# Changing a nanobody's interface with a Rozella allomycis ankyrin

The target is an ankyrin from Rozella allomycis.

Target sequence: MERVNPGAKENYAIRDAAIKGHTEIVKMLLADSRVDPAANDNETIVNAADYGHLEILKMLLADPRVDPGASENNALRLACKEGHIEVVRMLLADARVDPSARRNQAIRTAIDYGRAEILRLLLEDSRGDPIAKRTQAIRSAIKYGNAEMVQISLEYSLYH

Starting nanobody, numbered sequentially along the chain: DVQLVESGGGLVQAGGSLRLSCAASGFTIGDSDTYWGRQAPGKGREWVSDIRRGKGRTYYASSVKGRFTISRDNAKNTLYLQMNNLKPEDTALYYCVKEGDDEDDWFPVWGQGTQVTVSS

Modelled complex:
């Protein structure tokens, strides 16, 4: 008889391990068939992205049960707000992540929080309508008055 | 017209608590993503915590996790931030934000903010 159900409380154990960066615990839990890594609207991958835990994020992206674009791109949005450049790069490499979701919310977030390299990554991504991206980037950068964001947005506009 | 009015700021000793309120009008608070941000003197804006539309899942910046709690009361159309175990580093102007969600509303709307000052 199992003394502990690792999937209990909507898979609290794997969700919490992703917050705390406990990579080996996440690996063990992913191997257990009683665990649903997509529980609670894919909170586990969102936690890994939010806290910048790259190895955990990599393991979760490799699991076919996980939807990295869940909760209207919440993983990407939080990584943009927190400034986790490598998390954003890894998420953008996955076709299931739509960086143009919610009318380019990720671009607007990167500009709002002054995340220059993340803005470059988002603008250079081939997905989404390049006219909409350009328009939203330029308008947001001017509204917030951030000279670096204006420069980046104008450079993108000139090339595309 | 969308308006956000913050209150509850003040001077508090380190280790103390405050509860901030953000009264919303011109939209239903549960229908939009909303968040608290802060800006310390001489620093850029920093998001603090958000609450998603609908089910109201919450997220926190690493600097405040375990100390701050975001919530909302849909009946009062009000967003809250309970701040516990305050540190001098939490000193900032705190403001609530409604995220943009449409062509006509794509820019966020900010409140004016409420000052929190934490003395050591």
């Amino acid at each position: 008889m199992e003394r502990v159900n690792p999937g209990a409380k909507e898979n609290y154990a794997i969700r919490d391990a992703a917050i705390k960066g406990h990579t080996e615990i996440v690996k063990m839990l992913l191997a257990d068939s009683r665990v649903d890594p997509a529980a609670n609207d894919n909170e586990t991958i969102v936690n890994a992205a939010d806290y910048g835990h790259l190895e955990i994020l990599k393991m979760l992206l490799a699991d076919p049960r996980v939807d990295p674009g869940a909760s209207e791109n919440n993983a990407l949005r939080l990584a943009c707000k927190e400034g986790h450049i490598e998390v954003v790069r890894m998420l953008l490499a996955d076709a299931r992540v739509d960086p143009s979701a919610r009318r380019n919310q990720a671009i607007r977030t990167a500009i709002d929080y002054g995340r220059a390299e993340i803005l470059r990554l988002l603008l250079e991504d081939s997905r989404g309508d390049p006219i909409a991206k350009r328009t939203q980037a330029i308008r947001s950068a001017i509204k917030y008055g951030n000279a670096e964001m204006v420069q980046i947005s104008l450079e993108y506009s000139l090339y595309h | 017209d969308v308006q956000l009015v913050e209150s509850g700021g003040g001077l508090v000793q380190a280790g103390g608590s405050l509860r901030l309120s953000c009264a919303a009008s011109g939209f239903t608070i549960g229908d939009s993503d909303t968040y608290w941000g802060r800006q310390a003197p001489g620093k850029g804006r920093e998001w603090v915590s958000d609450i998603r539309r609908g089910k109201g899942r919450t997220y926190y910046a690493s600097s405040v996790k375990g100390r701050f709690t975001i919530s909302r009361d849909n009946a009062k159309n009000t967003l809250y931030l309970q701040m516990n175990n305050l540190k001098p580093e939490d000193t900032a102007l705190y403001y609530c934000v409604k995220e943009g969600d449409d062509e006509d509303d794509w820019f966020p709307v900010w409140g004016q903010g409420t000052q929190v000052t934490v003395s050591s």

All structures and binding outcomes here are computational estimates, and none has been measured.

## CDR3 and the CDR1–CDR2 face

The first mutant changes D to A at position 101, in the binder's CDR3. The predicted effect is neutral, so the starting design remains the running best. D101 only grazes target R102, and alanine makes no lasting contact. Binder E99 gains a salt bridge to target R77, but the design as a whole is no better for it.

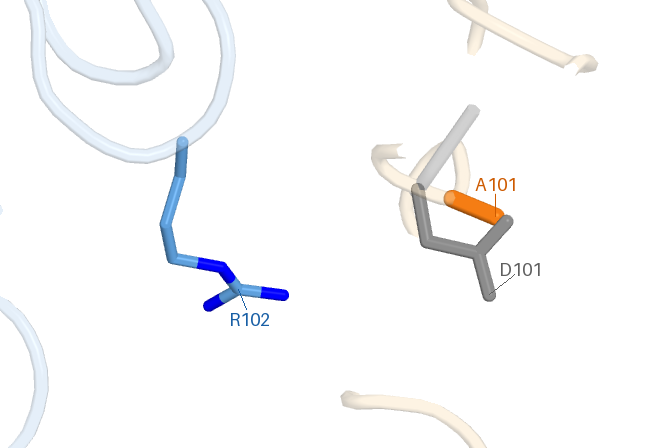
D to A at position 101 beside target R102, with the old side chain gray, the new one orange and the target blue. In every panel, a dashed line is a polar contact in that particular model; the discussion ignores those that don't recur across predictions.

Changing Y to E at position 59, in CDR2, has a negative predicted effect. The tyrosine rests against target V46, N74 and L78 and hydrogen bonds to N74, whereas the mutant cannot be placed reliably on the target. A charged carboxylate is probably a poor substitute for a ring on this partly hydrophobic patch.

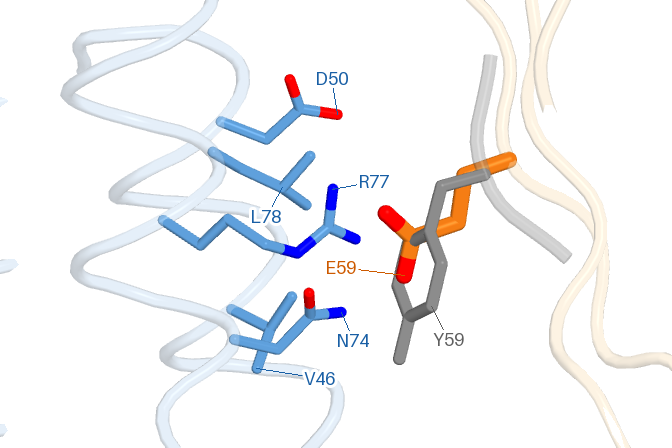
Y to E at position 59, with target V46, N74 and L78.

For D to Y at position 33, in CDR1, the predicted effect is also negative. The aspartate forms a salt bridge with target R102, although it lies near the like charge of target E72. With tyrosine the binding mode becomes uncertain, perhaps through lost charge, added bulk or both.

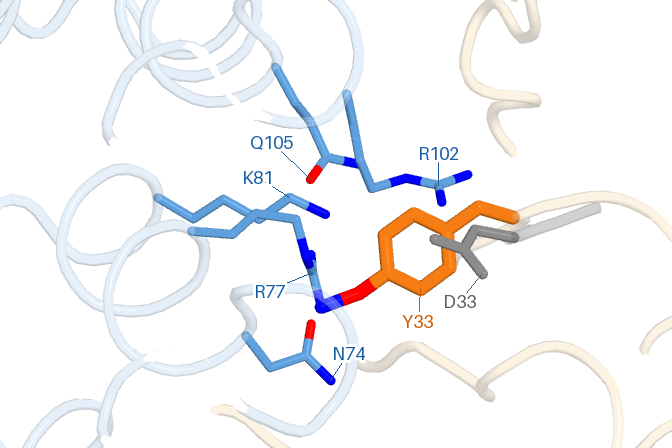
D to Y at position 33, near target R77, R102 and Q105.

The next mutant combines R to K at position 53, in CDR2, with F to V at position 107, in CDR3. Its predicted effect is positive, and both changes enter the running best. Lysine keeps arginine's salt bridge to target E72 and still sits near the positive target R102. Valine gives up phenylalanine's packing against target R139 and K143, while binder W106 loses its packing against target Q136 and R139. Binder R52 is no longer close to target R102, which may ease repulsion, but the contacts do not clearly explain the gain, and neither change can be credited alone.

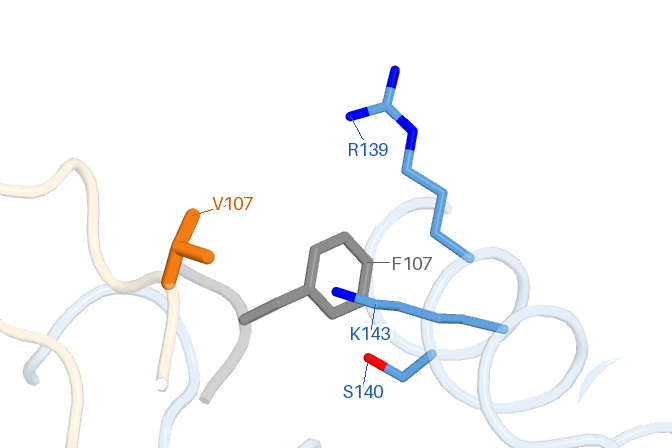
F to V at position 107, with target R139, S140 and K143.

## The charged residues of CDR2 and the end of CDR3

A change of D to I at binder position 50, in CDR2, has a strongly negative predicted effect. The aspartate forms salt bridges with target R77 and K81. Isoleucine yields no dependable model of the complex, plausibly because it puts hydrocarbon where these basic side chains had an acidic partner.

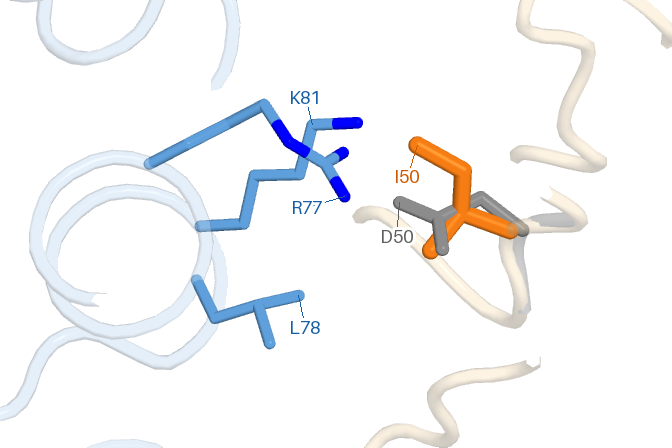
D to I at position 50, overlaid on the earlier design's pose, with target R77, L78 and K81.

R to I at position 52 comes together with R to L at position 57, both in CDR2, and the predicted effect is strongly negative. In the running best, R52 pairs with target E72, hydrogen bonds to target N74 and lies against target R77, while R57 pairs with target E43. Neither replacement can supply those polar interactions, and the mutant's placement is uncertain. The blame cannot be divided between the changes.

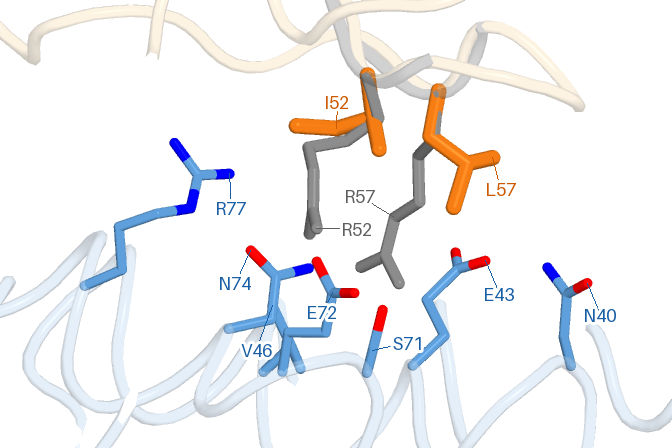
R to I at position 52 and R to L at position 57, overlaid on the earlier design's pose, with target E43, E72, N74 and R77.

With P to N at position 108, in CDR3, the predicted effect is positive, and N108 is carried forward. Proline merely brushes target Y144, whereas asparagine hydrogen bonds to target D112. Proline has no hydrogen bond donor, so offering one to this carboxylate may explain the gain. Elsewhere, binder V107 now meets target K143 and binder E99 meets target Q105, although binder Y35 and S62 lose their hydrogen bonds to target Y113 and E82, respectively.

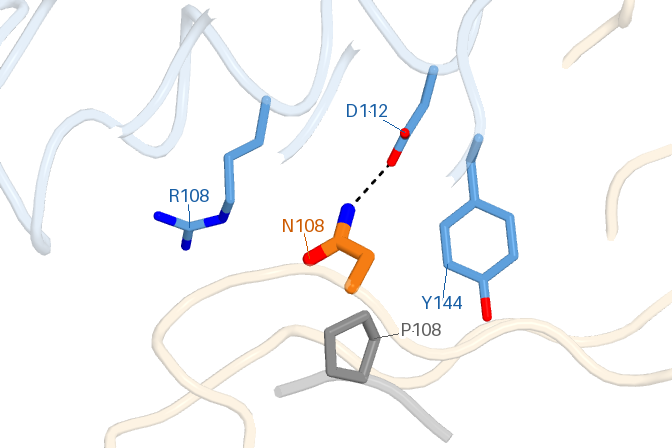
P to N at position 108, with target R108, D112 and Y144.

Pairing R to T at position 52 with N to S at position 108 gives a strongly negative predicted effect. Threonine is probably too short to reproduce arginine's bonds to target E72, N74 and the backbone of S71, and serine may not reach target D112 as asparagine does. There is no trustworthy pose in which to check either idea.

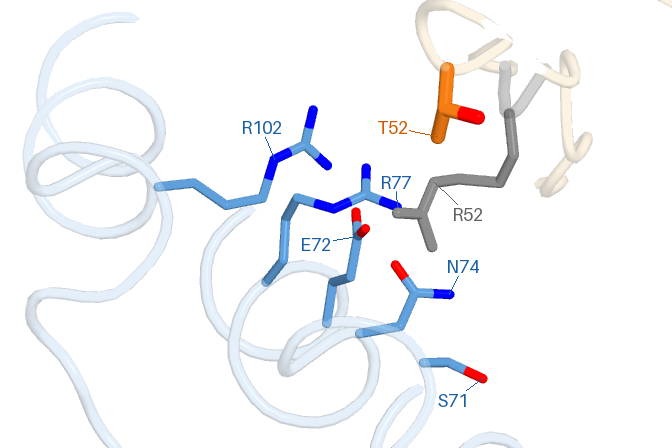
R to T at position 52, with target S71, E72, N74, R77 and R102.

The predicted effect of D to T at binder position 50 is strongly negative. Threonine is small and polar but cannot form aspartate's salt bridges to target R77 and K81, and the complex is left poorly defined. Taken with the isoleucine result, this suggests that the site needs the negative charge itself.

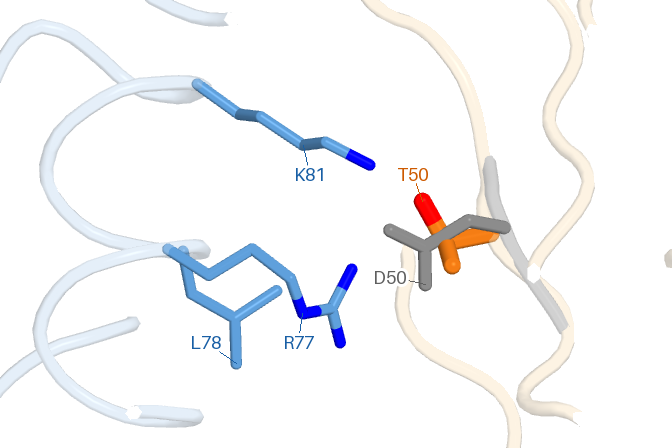
D to T at position 50, overlaid on the earlier design's pose, with target R77, L78 and K81.

Another mutant joins R to T at position 52 with V to F at position 107, and its predicted effect is strongly negative. It removes the arginine that bonds around target E72 and restores the original ring where valine touches target K143. No convincing binding mode emerges.

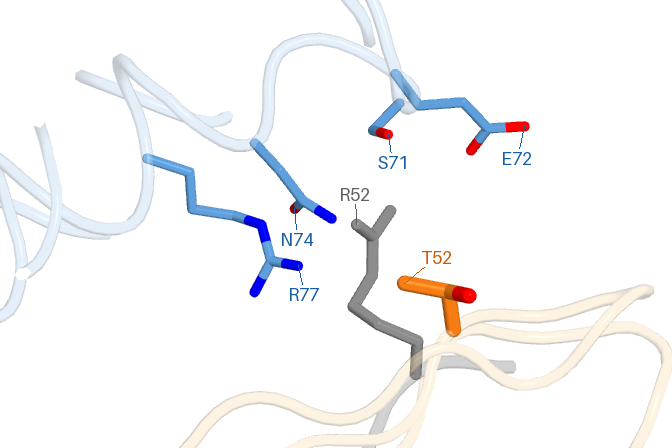
R to T at position 52, with target S71, E72, N74 and R77.

On its own, R to T at position 52 has a strongly negative predicted effect. The pose is again unreliable, so this change is enough to account for both double mutants that contain it, and they say little about S108 or F107. A short, branched side chain probably preserves neither arginine's polar bonds nor its packing against target R77.

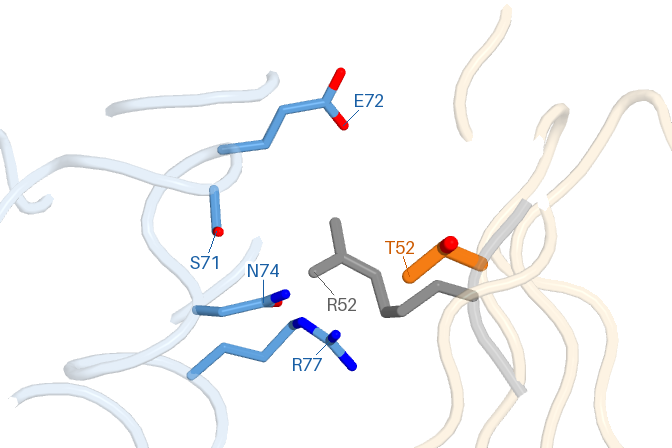
R to T at position 52 as a single change, among target S71, E72, N74 and R77.

## The loops around target R77, K81 and R108

Changing Y to S at position 35, in CDR1, has a strongly positive predicted effect, and this mutant becomes the running best. By this stage the tyrosine only skims target K81 and Y113, and serine barely reaches Y113. The gains appear elsewhere: binder R45 forms a salt bridge and binder W110 a hydrogen bond with target D112, and binder E99 pairs with target K81. In exchange, E99 loses its salt bridge to target R108 and its packing against target Q105, and binder K65 loses a hydrogen bond to target Y51. Removing a bulky, little-used ring may let its neighbours settle more favorably.

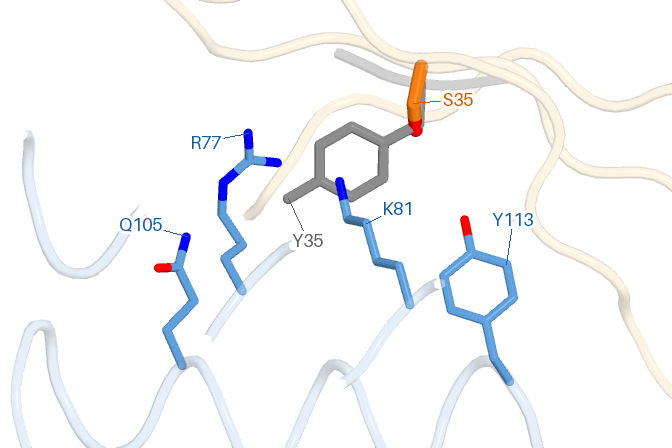
Y to S at position 35, with target R77, K81, Q105 and Y113.

Together, K to V at position 55, in CDR2, and W to E at position 106, in CDR3, have a neutral predicted effect and are not kept. Position 55 has no persistent target contact with either side chain. W106 lies against target R102, R103 and R108, with a backbone hydrogen bond to R108, while glutamate instead pairs with target R139. In this basic region, a salt bridge seems able to offset lost aromatic packing.

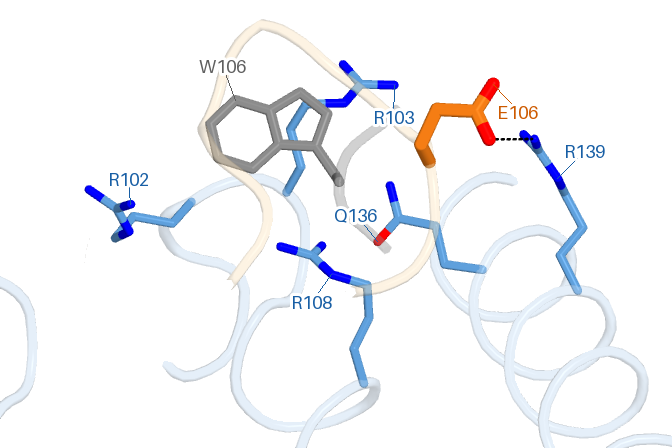
W to E at position 106, with target R102, R103, R108 and R139.

For R to F at position 52, the predicted effect is negligible, and the running best keeps arginine. Phenylalanine cannot make the bonds to target S71, E72 and N74, but it packs against N74 and R77 without bringing a positive charge beside R77. Nearby, target R77 trades its salt bridge with binder D50 for one with binder D33, and binder K53 loses its pairing with target E72. The contrast with threonine suggests that reach and a flat packing surface matter more than charge here, although threonine was tested before S35 was present.

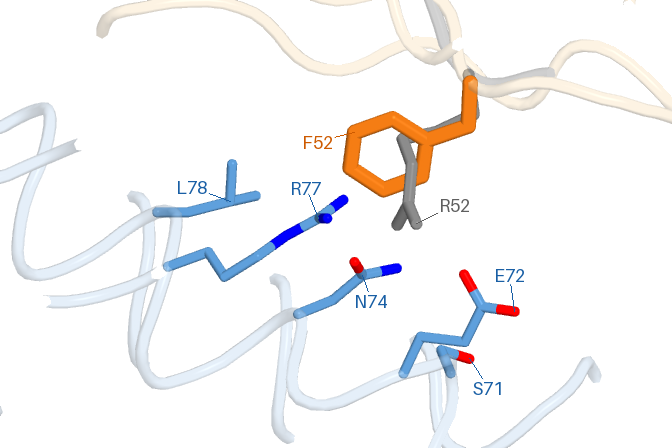
R to F at position 52, with target S71, E72, N74, R77 and L78.

Combining D to T at binder position 50 with Y to K at position 59 has a strongly negative predicted effect. The mutant lacks both the acid that pairs with target R77 and K81 and the ring that covers target V46 and L78, and it finds no well-defined placement. Threonine was already damaging alone, so lysine's share is unknown.

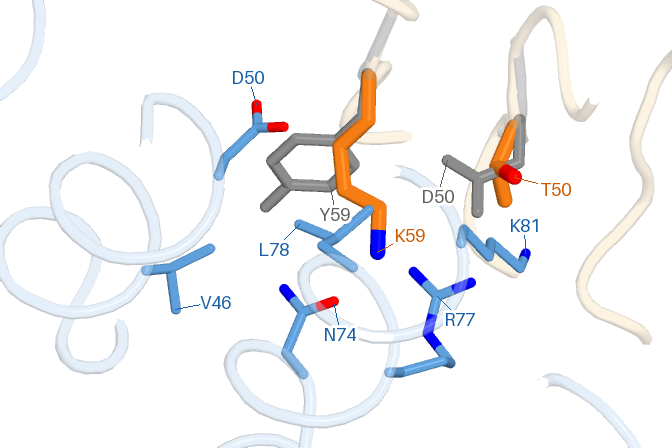
D to T at position 50 and Y to K at position 59, overlaid on the earlier design's pose, with target V46, R77, L78 and K81.

A change of E to D at position 99, in CDR3, is neutral in its predicted effect, so glutamate stays. Glutamate pairs with target R77 and K81, whereas the shorter aspartate pairs with target R102 and R108, and both hydrogen bond to target Q105. With basic residues all around, either acid apparently finds partners.

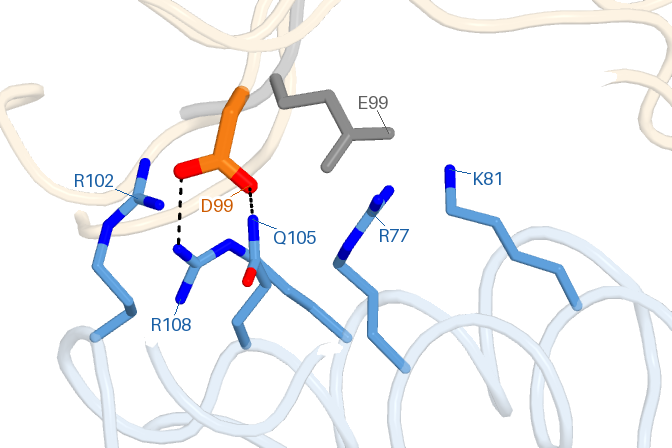
E to D at position 99, with target R77, K81, R102, Q105 and R108.

## The whole interface

The overall best design carries Y to S at position 35, R to K at position 53, F to V at position 107 and P to N at position 108. Relative to the start, the predicted effect is strongly positive, and the interface is modelled with confidence.

Final sequence: DVQLVESGGGLVQAGGSLRLSCAASGFTIGDSDTSWGRQAPGKGREWVSDIRKGKGRTYYASSVKGRFTISRDNAKNTLYLQMNNLKPEDTALYYCVKEGDDEDDWVNVWGQGTQVTVSS

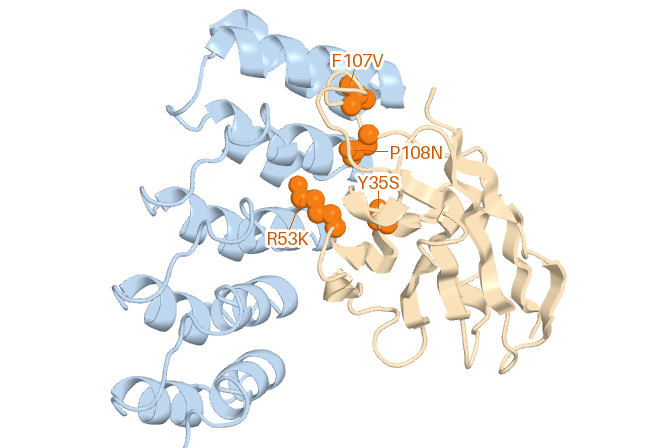
The final complex, with the target pale blue, the binder pale orange and the side chains that differ from the start as orange spheres.

The predictions favor a binder anchored through CDR2: an acid at position 50 facing target R77 and K81, tyrosine at 59 over target V46 and L78, and a large side chain, arginine or phenylalanine, at 52. They also favor a small residue at 35, a hydrogen bond donor at 108 for target D112, and lysine at 53 with valine at 107, tested only as a pair. Position 99 accepts either acid, and 101 and 106 appear tolerant. In the model, binder framework residues R45, W47 and W110 cover the region around target D112 and Y113, though no mutant tests them.

The predictions argue against uncharged residues at binder position 50, short branched ones at 52, glutamate at 59 and tyrosine in place of the aspartate at 33.